# Substitutions in a minibinder against the Pseudomonas aeruginosa type 3 secretion pilotin

The binder covers a face of the type 3 secretion system pilotin of Pseudomonas aeruginosa that is built mostly from beta strands. Tryptophan, tyrosine and methionine side chains offer it a hydrophobic surface, with many arginines nearby and an adjoining loop extending the site. The binder is an 80-residue protein with three helices.

Target sequence: QPAPMSPKVTVGGSVGGVSLQARQAQLRLRLYAVVQGRMQTIAERRYRVSGLPLRYAFDLEVDRLEGEALYLRTELSWVGVAAVQASAWQQVAAGVDERVRLVRRDCFPNCTAARPEERSGND

Starting binder sequence: DPLAGLDPFERAYARMDAAQRERFWRLMDEMTNQMDAIYALERRHPPRSMNRAQRRERERLAANAGRAFARFMAYQRRFL

A model of the two together, with the target as the first chain:
């Protein structure tokens, strides 16, 4: 029986690398493709967590991923605080358990940043 | 390589001083802002429903994001 390769194209794994010390946080994961120097957003997932590790997954159509380099951006912020406290950026592949190890900013855990509307204001 | 267990992002960050890390985060934020602009446009106008002006705007944003990506990746590469 032929293998159903298309239905099993998943990018997923675990996020860790920092202690939340029982503080409520949000993880925002964004998956991007780069084709001939152009960026394309493939998917986004958001999780509310009080501890790590967290398991994440993106279920994706195979034809959208053929021949493209995939990158995953992961951002950790505290609930109620817009500033990113820790982040990760990495190339990823479908079918691989991709471990994300967050890197704390030097200001962790007290980073301050522009409010979320600054990101929208560039539109 | 004593950093072999680290991915490129972790490896580059470990090799940076404080000023280099500040620039690294700024470049990353620039890239993220451009990507967010594309994401926002696509949420407002799904690709199948975009008119010609919206498709041109998406292409412009995609090019901007690509340049920001290139700058970020080039900077990271300096530390690998």
């Amino acid at each position: 029986q032929p293998a159903p390769m298309s239905p099993k194209v998943t990018v997923g794994g675990s996020v860790g690398g920092v202690s939340l010390q029982a503080r409520q946080a949000q993880l925002r994961l964004r998956l991007y493709a780069v084709v001939q120097g152009r960026m394309q957003t493939i998917a986004e997932r958001r999780y509310r967590v009080s501890g790590l590790p967290l398991r994440y997954a993106f279920d994706l159509e195979v034809d959208r991923l053929e021949g493209e380099a995939l990158y995953l951006r992961t951002e950790l912020s505290w609930v109620g605080v817009a500033a990113v406290q820790a982040s990760a950026w990495q190339q990823v592949a479908a079918g691989v358990d991709e471990r994300v190890r967050l890197v704390r900013r030097d200001c962790f855990p007290n980073c301050t940043a522009a409010r979320p509307e600054e990101r929208s204001g560039n539109d | 390589d004593p950093l072999a267990g680290l991915d490129p992002f972790e490896r580059a960050y470990a090799r940076m001083d404080a000023a280099q890390r500040e620039r690294f985060w700024r470049l990353m934020d620039e890239m993220t802002n451009q990507m967010d602009a594309i994401y926002a446009l696509e949420r407002r106008h799904p690709p199948r429903s975009m008119n010609r002006a919206q498709r041109r705007e998406r292409e412009r944003l995609a090019a901007n994001a690509g340049r920001a990506f290139a700058r970020f990746m080039a900077y990271q590469r300096r530390f690998l």

All structures and outcomes here are computed, and no experiment backs them. Each step is made on the working design, the best variant so far, and compared with it. Target residues are labelled as such, and all others belong to the binder.

## The surface around target S87 and W89

Step 1 makes F9M in helix 1, a slight predicted loss. F9 lies against target S87, A88, W89 and V103, and methionine reaches all of these except S87. The hydrogen bond from Y13 to target D106 also disappears. A flexible side chain may cover this patch less fully than a flat ring. The starting design stays.

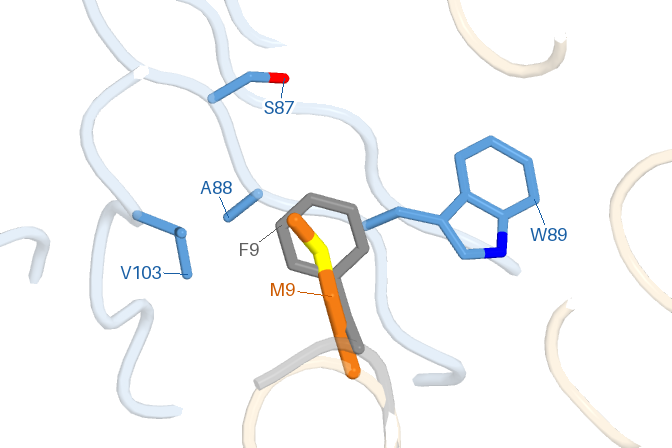
F9M beside target S87, A88, W89 and V103, with the old side chain gray, the new one orange and target residues blue. In every panel, a dashed line is a polar contact in that particular model; the text follows the consensus of the predictions, so the two can differ.

Step 2, M28Y in helix 2, outperforms the starting design in silico. The methionine rests on target R73, whereas tyrosine hydrogen-bonds to target E75 and sits against target S87. Nearby, D36 trades a salt bridge with target R28 for one with target R73. A ring tipped with a hydroxyl probably suits this partly polar surface, since it can both pack and donate a hydrogen bond. M28Y enters the working design.

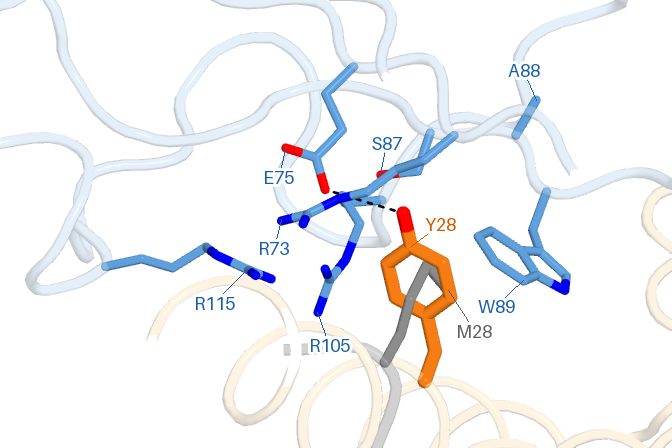
M28Y among target residues including R73, E75, S87 and W89.

## Helix 2 and the strands around target R30 and M39

Step 3 combines M35D+A65L+G66D and is predicted to be harmless, with no advantage. D35 gives up the methionine's contact with target W89 but forms salt bridges with target R30 and R73 and a hydrogen bond to target Y32. On helix 3, L65 touches target M39 as alanine did, and D66 pairs with target R38. The new charge pairs may only offset the lost packing and the cost of taking aspartate out of water. None of the three is kept.

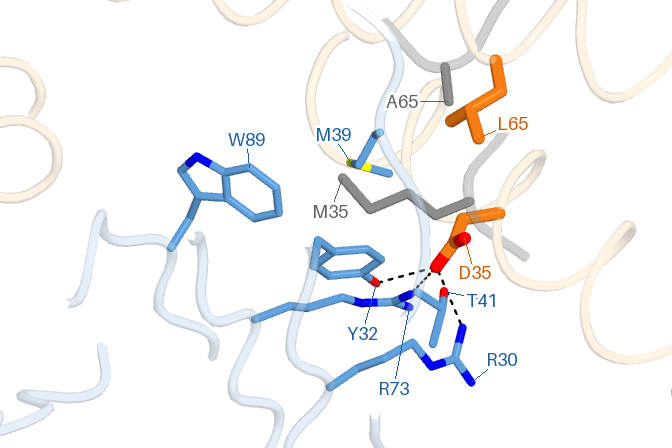
M35D+A65L with target R30, Y32, M39, R73 and W89.

In step 4, M31I in helix 2 gives a large predicted loss. Both side chains contact target W89, but F9 comes away from target S87, A88 and W89, while the N-terminal segment makes new contacts with target R99 and R101. Isoleucine branches close to the backbone and may disturb how the helices settle around the tryptophan. M31 remains.

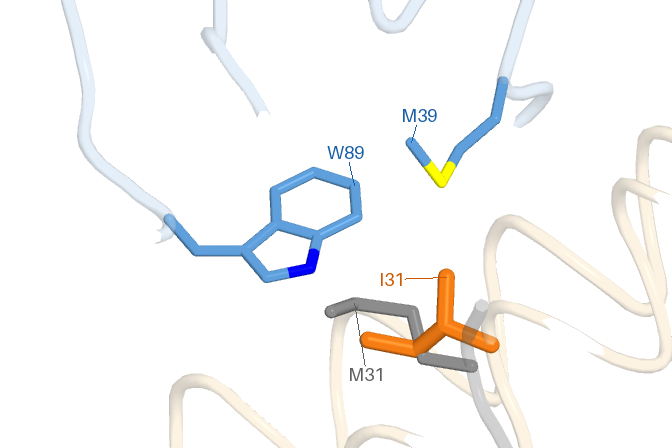
M31I next to target M39 and W89.

Step 5, E10L+N33Q+D36N, is far less likely to bind, by the model. In helix 1, L10 still lies on target R101 and V103 but loses the salt bridge to the arginine. In helix 2, N36 hydrogen-bonds to target E117 at the expense of salt bridges with target R30, R73 and R115, and Q33 loses a marginal contact with target R115. Removing acids from an arginine-rich site is a plausible cause, though no single substitution can be blamed. The set is dropped.

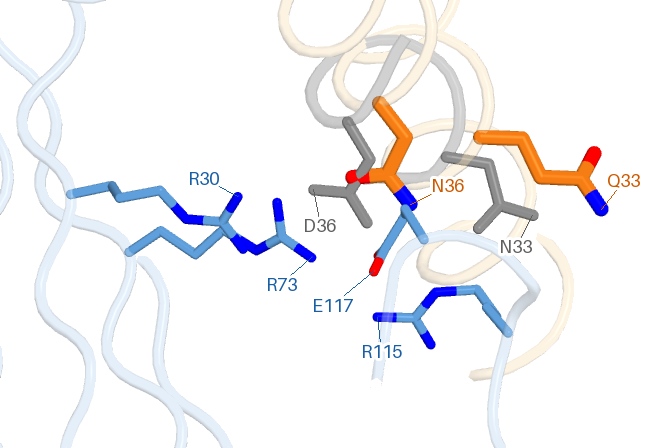
D36N+N33Q with target R30, R73, R115 and E117.

Step 6 places I38F on helix 2 and leaves the prediction about level. Isoleucine only grazes target M39, and phenylalanine makes similarly faint contact with target M39 and Q40. E42 and R58 gain hydrogen bonds to target Q40, while E59 loses its salt bridge with target R38. The larger ring seems to find little to cover, and I38 stays.

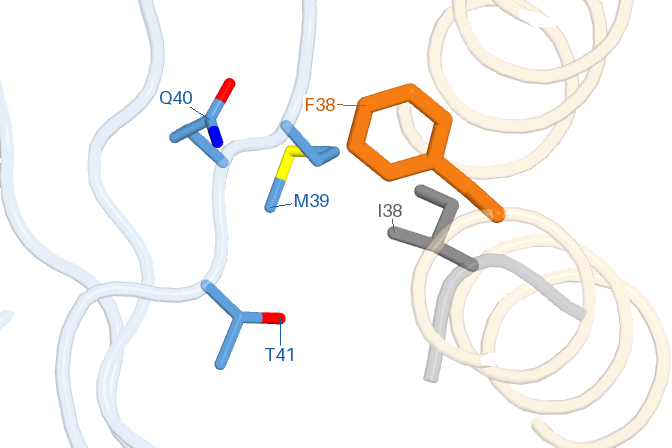
I38F near target M39, Q40 and T41.

## The target's 103–106 loop and the edges of the site

Step 7, F9M+Y39E+Y75H, underperforms in silico. M9 again lacks the contact with target S87. On helix 2, Y39 leans on target R30, whereas E39 forms salt bridges with target R28 and R30 but also approaches the like charge of target E44. Neither residue at position 75 holds a target contact. Reduced packing and charge repulsion could both contribute, and the working design is unchanged.

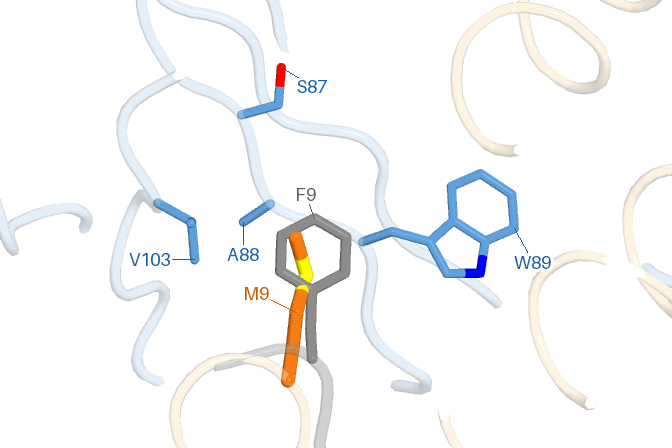
F9M with target S87, A88, W89 and V103.

Step 8 applies G5V+F9M+W25E, and the predicted loss is large. In the working design, G5 in the N-terminal loop just brushes target R99, F9 covers the patch around target W89, and W25 on helix 2 lies across target S87, V103 and R105. The variant cannot be placed reliably on the target, so there are no new contacts to interpret. Losing both aromatic rings may remove too much packing. The set is not retained.

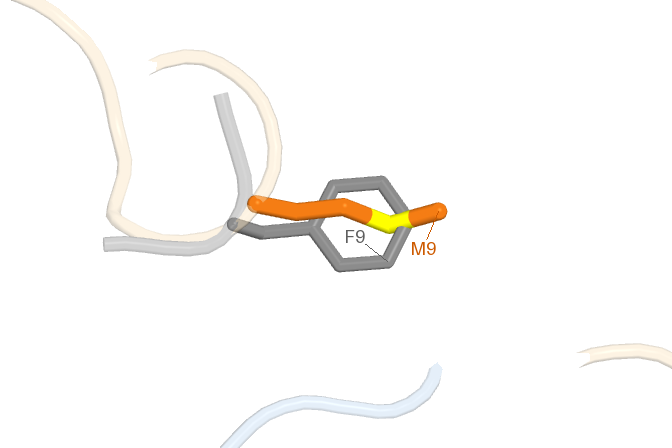
F9M with the old binder laid onto the new pose, where no target residue is near enough to be drawn.

Step 9, D7T+W25S+D29Y, is about neutral in silico. In the N-terminal loop, T7 touches target Q90 as aspartate did. S25 loses the tryptophan's packing, and F9 loses much of its own. Y29 replaces salt bridges to target R105 and R115 with a hydrogen bond to target R105 and packing on target P109, while E22 meets target F108. These contacts further along the target chain may compensate, but the variant is not carried forward.

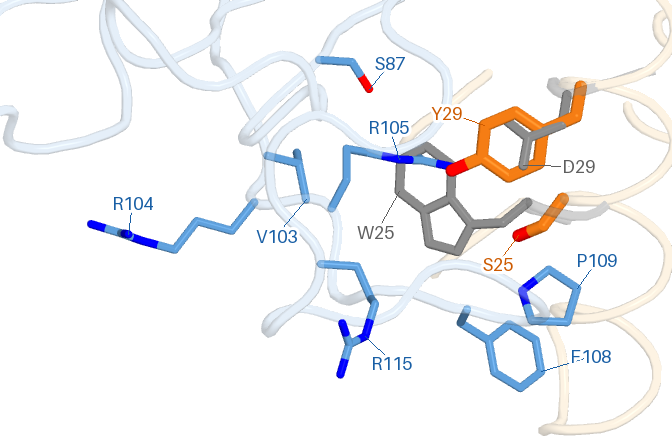
W25S+D29Y with target residues including S87, V103, R105, F108 and P109.

Step 10 introduces A40R on helix 2, with no real predicted change. Alanine has no lasting partner, while arginine reaches target E117, S120 and N122 through hydrogen bonds and packing. These residues lie near the target's C-terminus, where flexibility may limit the value of a contact. A40 stays.

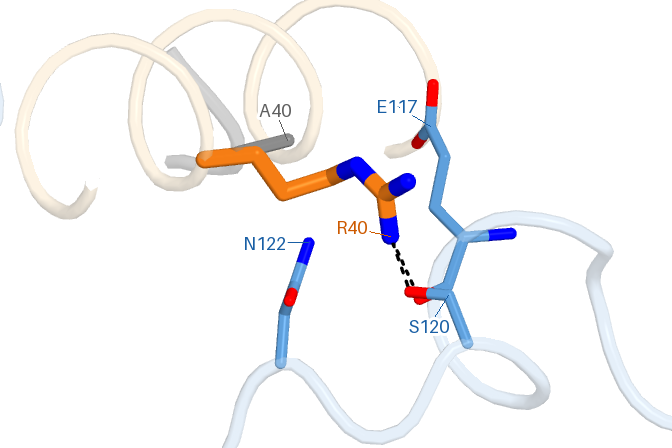
A40R with target E117, S120 and N122.

Step 11, W25N alone, is predicted to be very harmful. The indole spans target S87, V103 and R105, whereas asparagine scarcely reaches the arginine. A new salt bridge from R21 to target D106 does not make up the difference. Read with step 9, this suggests that the tryptophan's broad surface matters unless other substitutions supply packing nearby. W25 is retained.

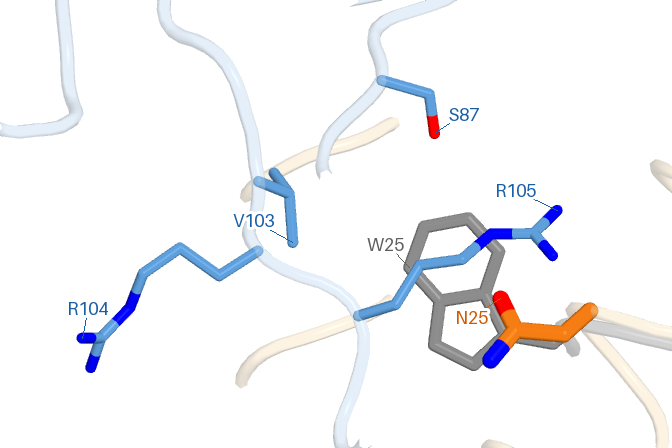
W25N beside target S87, V103, R104 and R105.

In step 12, R43N on helix 2 is predicted to be harmless. Neither side chain engages the target consistently, which fits the flat result. Elsewhere, the G5 backbone gains a hydrogen bond to target R101 and E59 loses its pairing with target R38. The working design keeps R43.

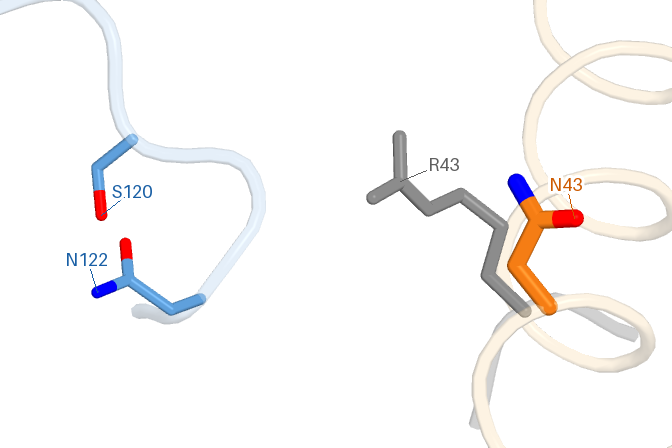
R43N with target S120 and N122.

## Target R73 and the surrounding face

Step 13, F9L+T32D+F69M, underperforms by a wide margin in silico. L9 holds none of the phenylalanine's contacts. On helix 3, M69 keeps target M39, Y71 and W89 but loses target V34. On helix 2, D32 adds salt bridges to target R73 and R115 yet sits close to target E75, and the hydrogen bond from Y28 to that glutamate disappears. Weaker packing, repulsion or both could be responsible. The set is discarded.

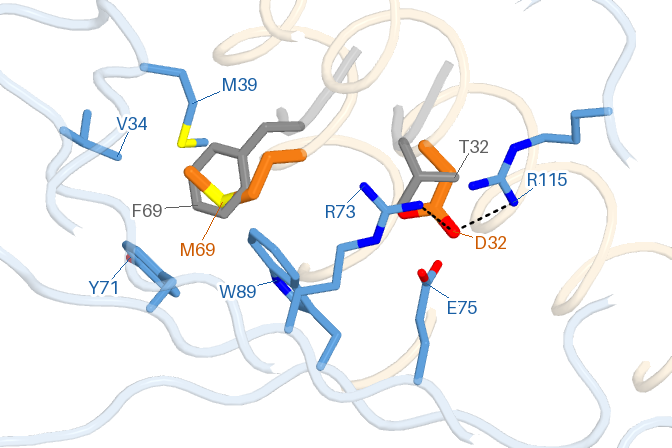
F69M+T32D with target V34, M39, Y71, R73, E75, W89 and R115.

Step 14 makes D36Y, which is less likely to bind, by the model. Tyrosine stays against target E117 and hydrogen-bonds to target S120, but the salt bridges with target R30, R73 and R115 are gone. Y39 also leaves target R30. In agreement with step 5, this arginine cluster appears to prefer a negative partner, and D36 stays.

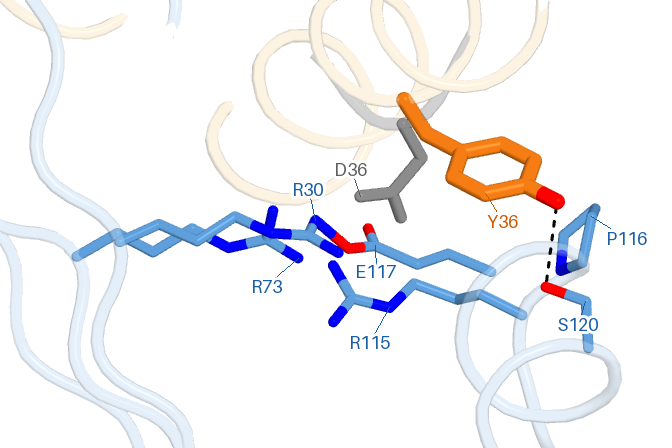
D36Y among target R30, R73, R115, P116, E117 and S120.

Step 15, M35L, performs about the same as the working design in silico. Leucine contacts target Y32, M39 and W89 just as methionine does, so either hydrophobic side chain seems to fit. The substitution is not adopted here.

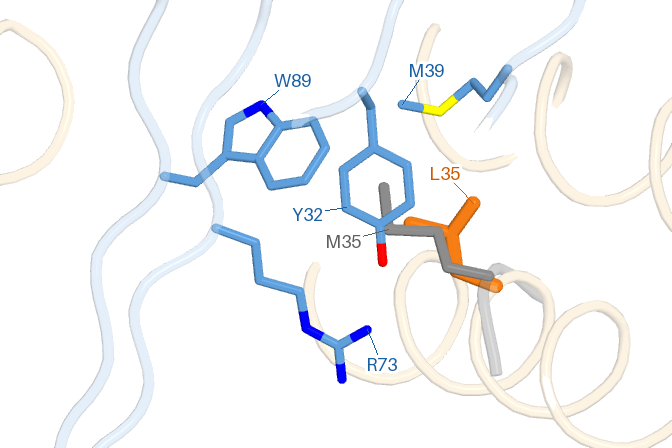
M35L with target Y32, M39, R73 and W89.

Step 16 combines Y13S+W25Q+Y28W for a large predicted loss. Beforehand, Y13 on helix 1 touches target V103 and hydrogen-bonds to target D106, W25 covers the same loop, and Y28 hydrogen-bonds to target E75. The model finds no dependable arrangement for the variant. Step 11 makes the loss of W25 a likely contributor, but the three effects cannot be separated. None is kept.

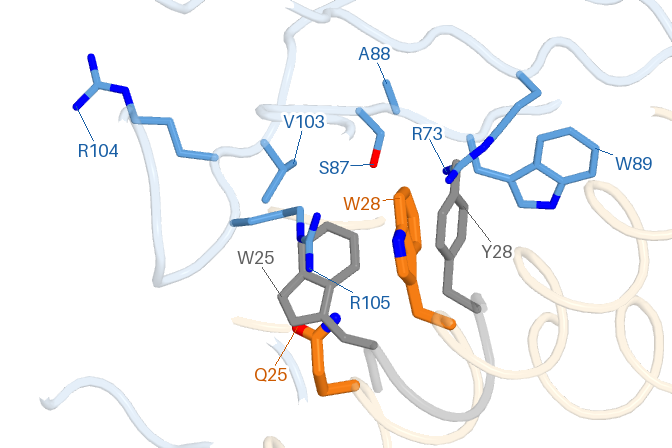
Y28W+W25Q with target residues including R73, S87, W89, V103 and R105.

## Helix 3 at target R38, and the binder's N-terminal region

Step 17, A62H on helix 3, brings a slight predicted gain. Alanine only skims target G37, R38 and M39, while histidine lies against target R38 and hydrogen-bonds to it. F69 loses its contact with target V34. The longer side chain probably helps by reaching a surface that alanine leaves mostly uncovered. A62H joins M28Y in the working design.

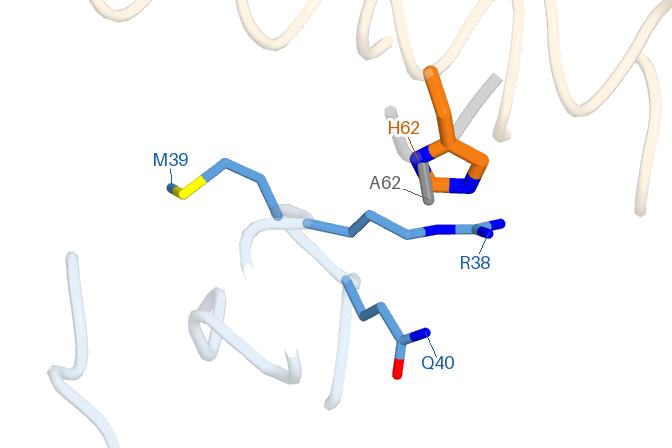
A62H beside target R38, M39 and Q40.

Step 18 repeats F9M on this background, where it is predicted to be harmless. This time methionine keeps the ring's whole set of partners, target S87, A88, W89 and V103, although E10 loses touch with the valine. Retaining target S87 may explain the small difference from step 1. With no advantage to the change, F9 remains.

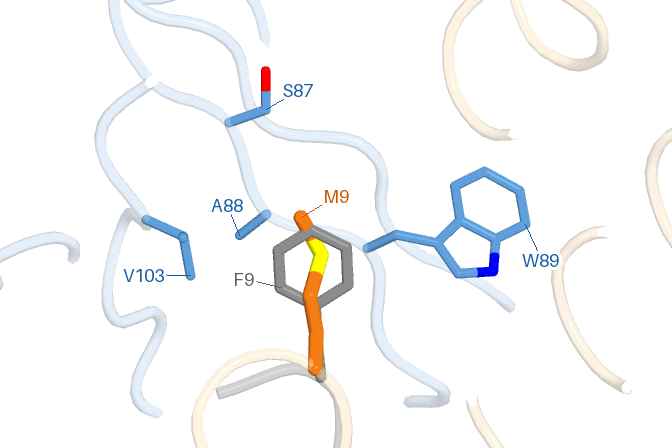
F9M against target S87, A88, W89 and V103.

Step 19, D7T+M35L+H62Y, is more likely to bind, by the model. D7 has only faint contact with target W89 and Q90, whereas T7 rests on target R101. L35 preserves the methionine's contacts. Y62 gives up the hydrogen bond to target R38 but lies across both it and target Q40, and D36 gains a salt bridge with target R115. Since M35L was neutral alone on an earlier background, the new packing at positions 7 and 62 is a plausible explanation, but the gain belongs to the combination. All three are carried forward.

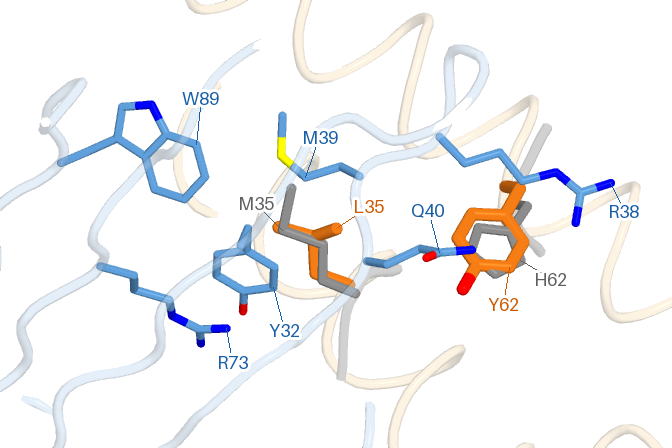
M35L+H62Y with target Y32, R38, M39, Q40, R73 and W89.

## The whole interface

The best design of the series comes from step 19. It differs from the start by D7T+M28Y+M35L+A62Y, far outperforms it in silico, and has a confidently predicted interface.

Final binder sequence: DPLAGLTPFERAYARMDAAQRERFWRLYDEMTNQLDAIYALERRHPPRSMNRAQRRERERLYANAGRAFARFMAYQRRFL

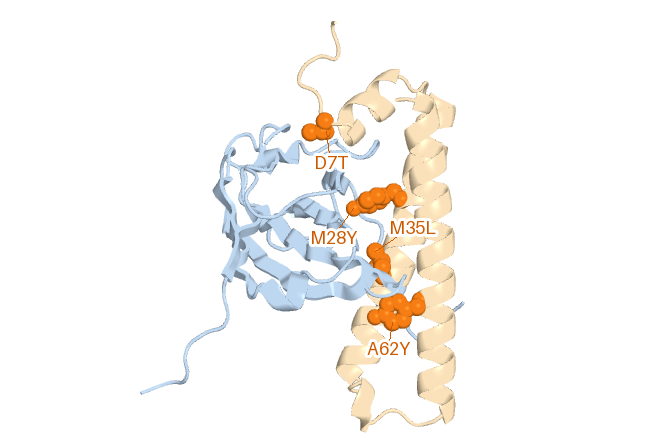
The whole final complex, with the target pale blue, the binder pale orange and the side chains that differ from the start as orange spheres.

The predictions favor a binder that surrounds target W89 and M39 with hydrophobic side chains, here F9, M31, L35, F69 and F72. Position 35 accepts leucine or methionine, and methionine at position 9 costs little or nothing, but position 31 strongly prefers methionine to isoleucine. Over the loop containing target V103, the favored arrangement has the aromatic side chains Y13 and W25, with the clearest evidence for the tryptophan.

On the more polar surface, the predictions favor tyrosine at position 28, reaching target E75, and aspartate at position 36, facing target R30, R73 and R115. E10, D29 and E59 pair with further target arginines, and a ring at position 62 suits target R38.

They argue against shrinking W25 without replacement packing, removing the charge at position 36, or replacing several interface aromatics at once. Acids placed beside target E44 or E75 are also suspect, though they appear only in combinations. Extra salt bridges or contacts with the target's C-terminal end are not enough to ensure a predicted gain. The favored variants keep the hydrophobic center intact and add packing beside it.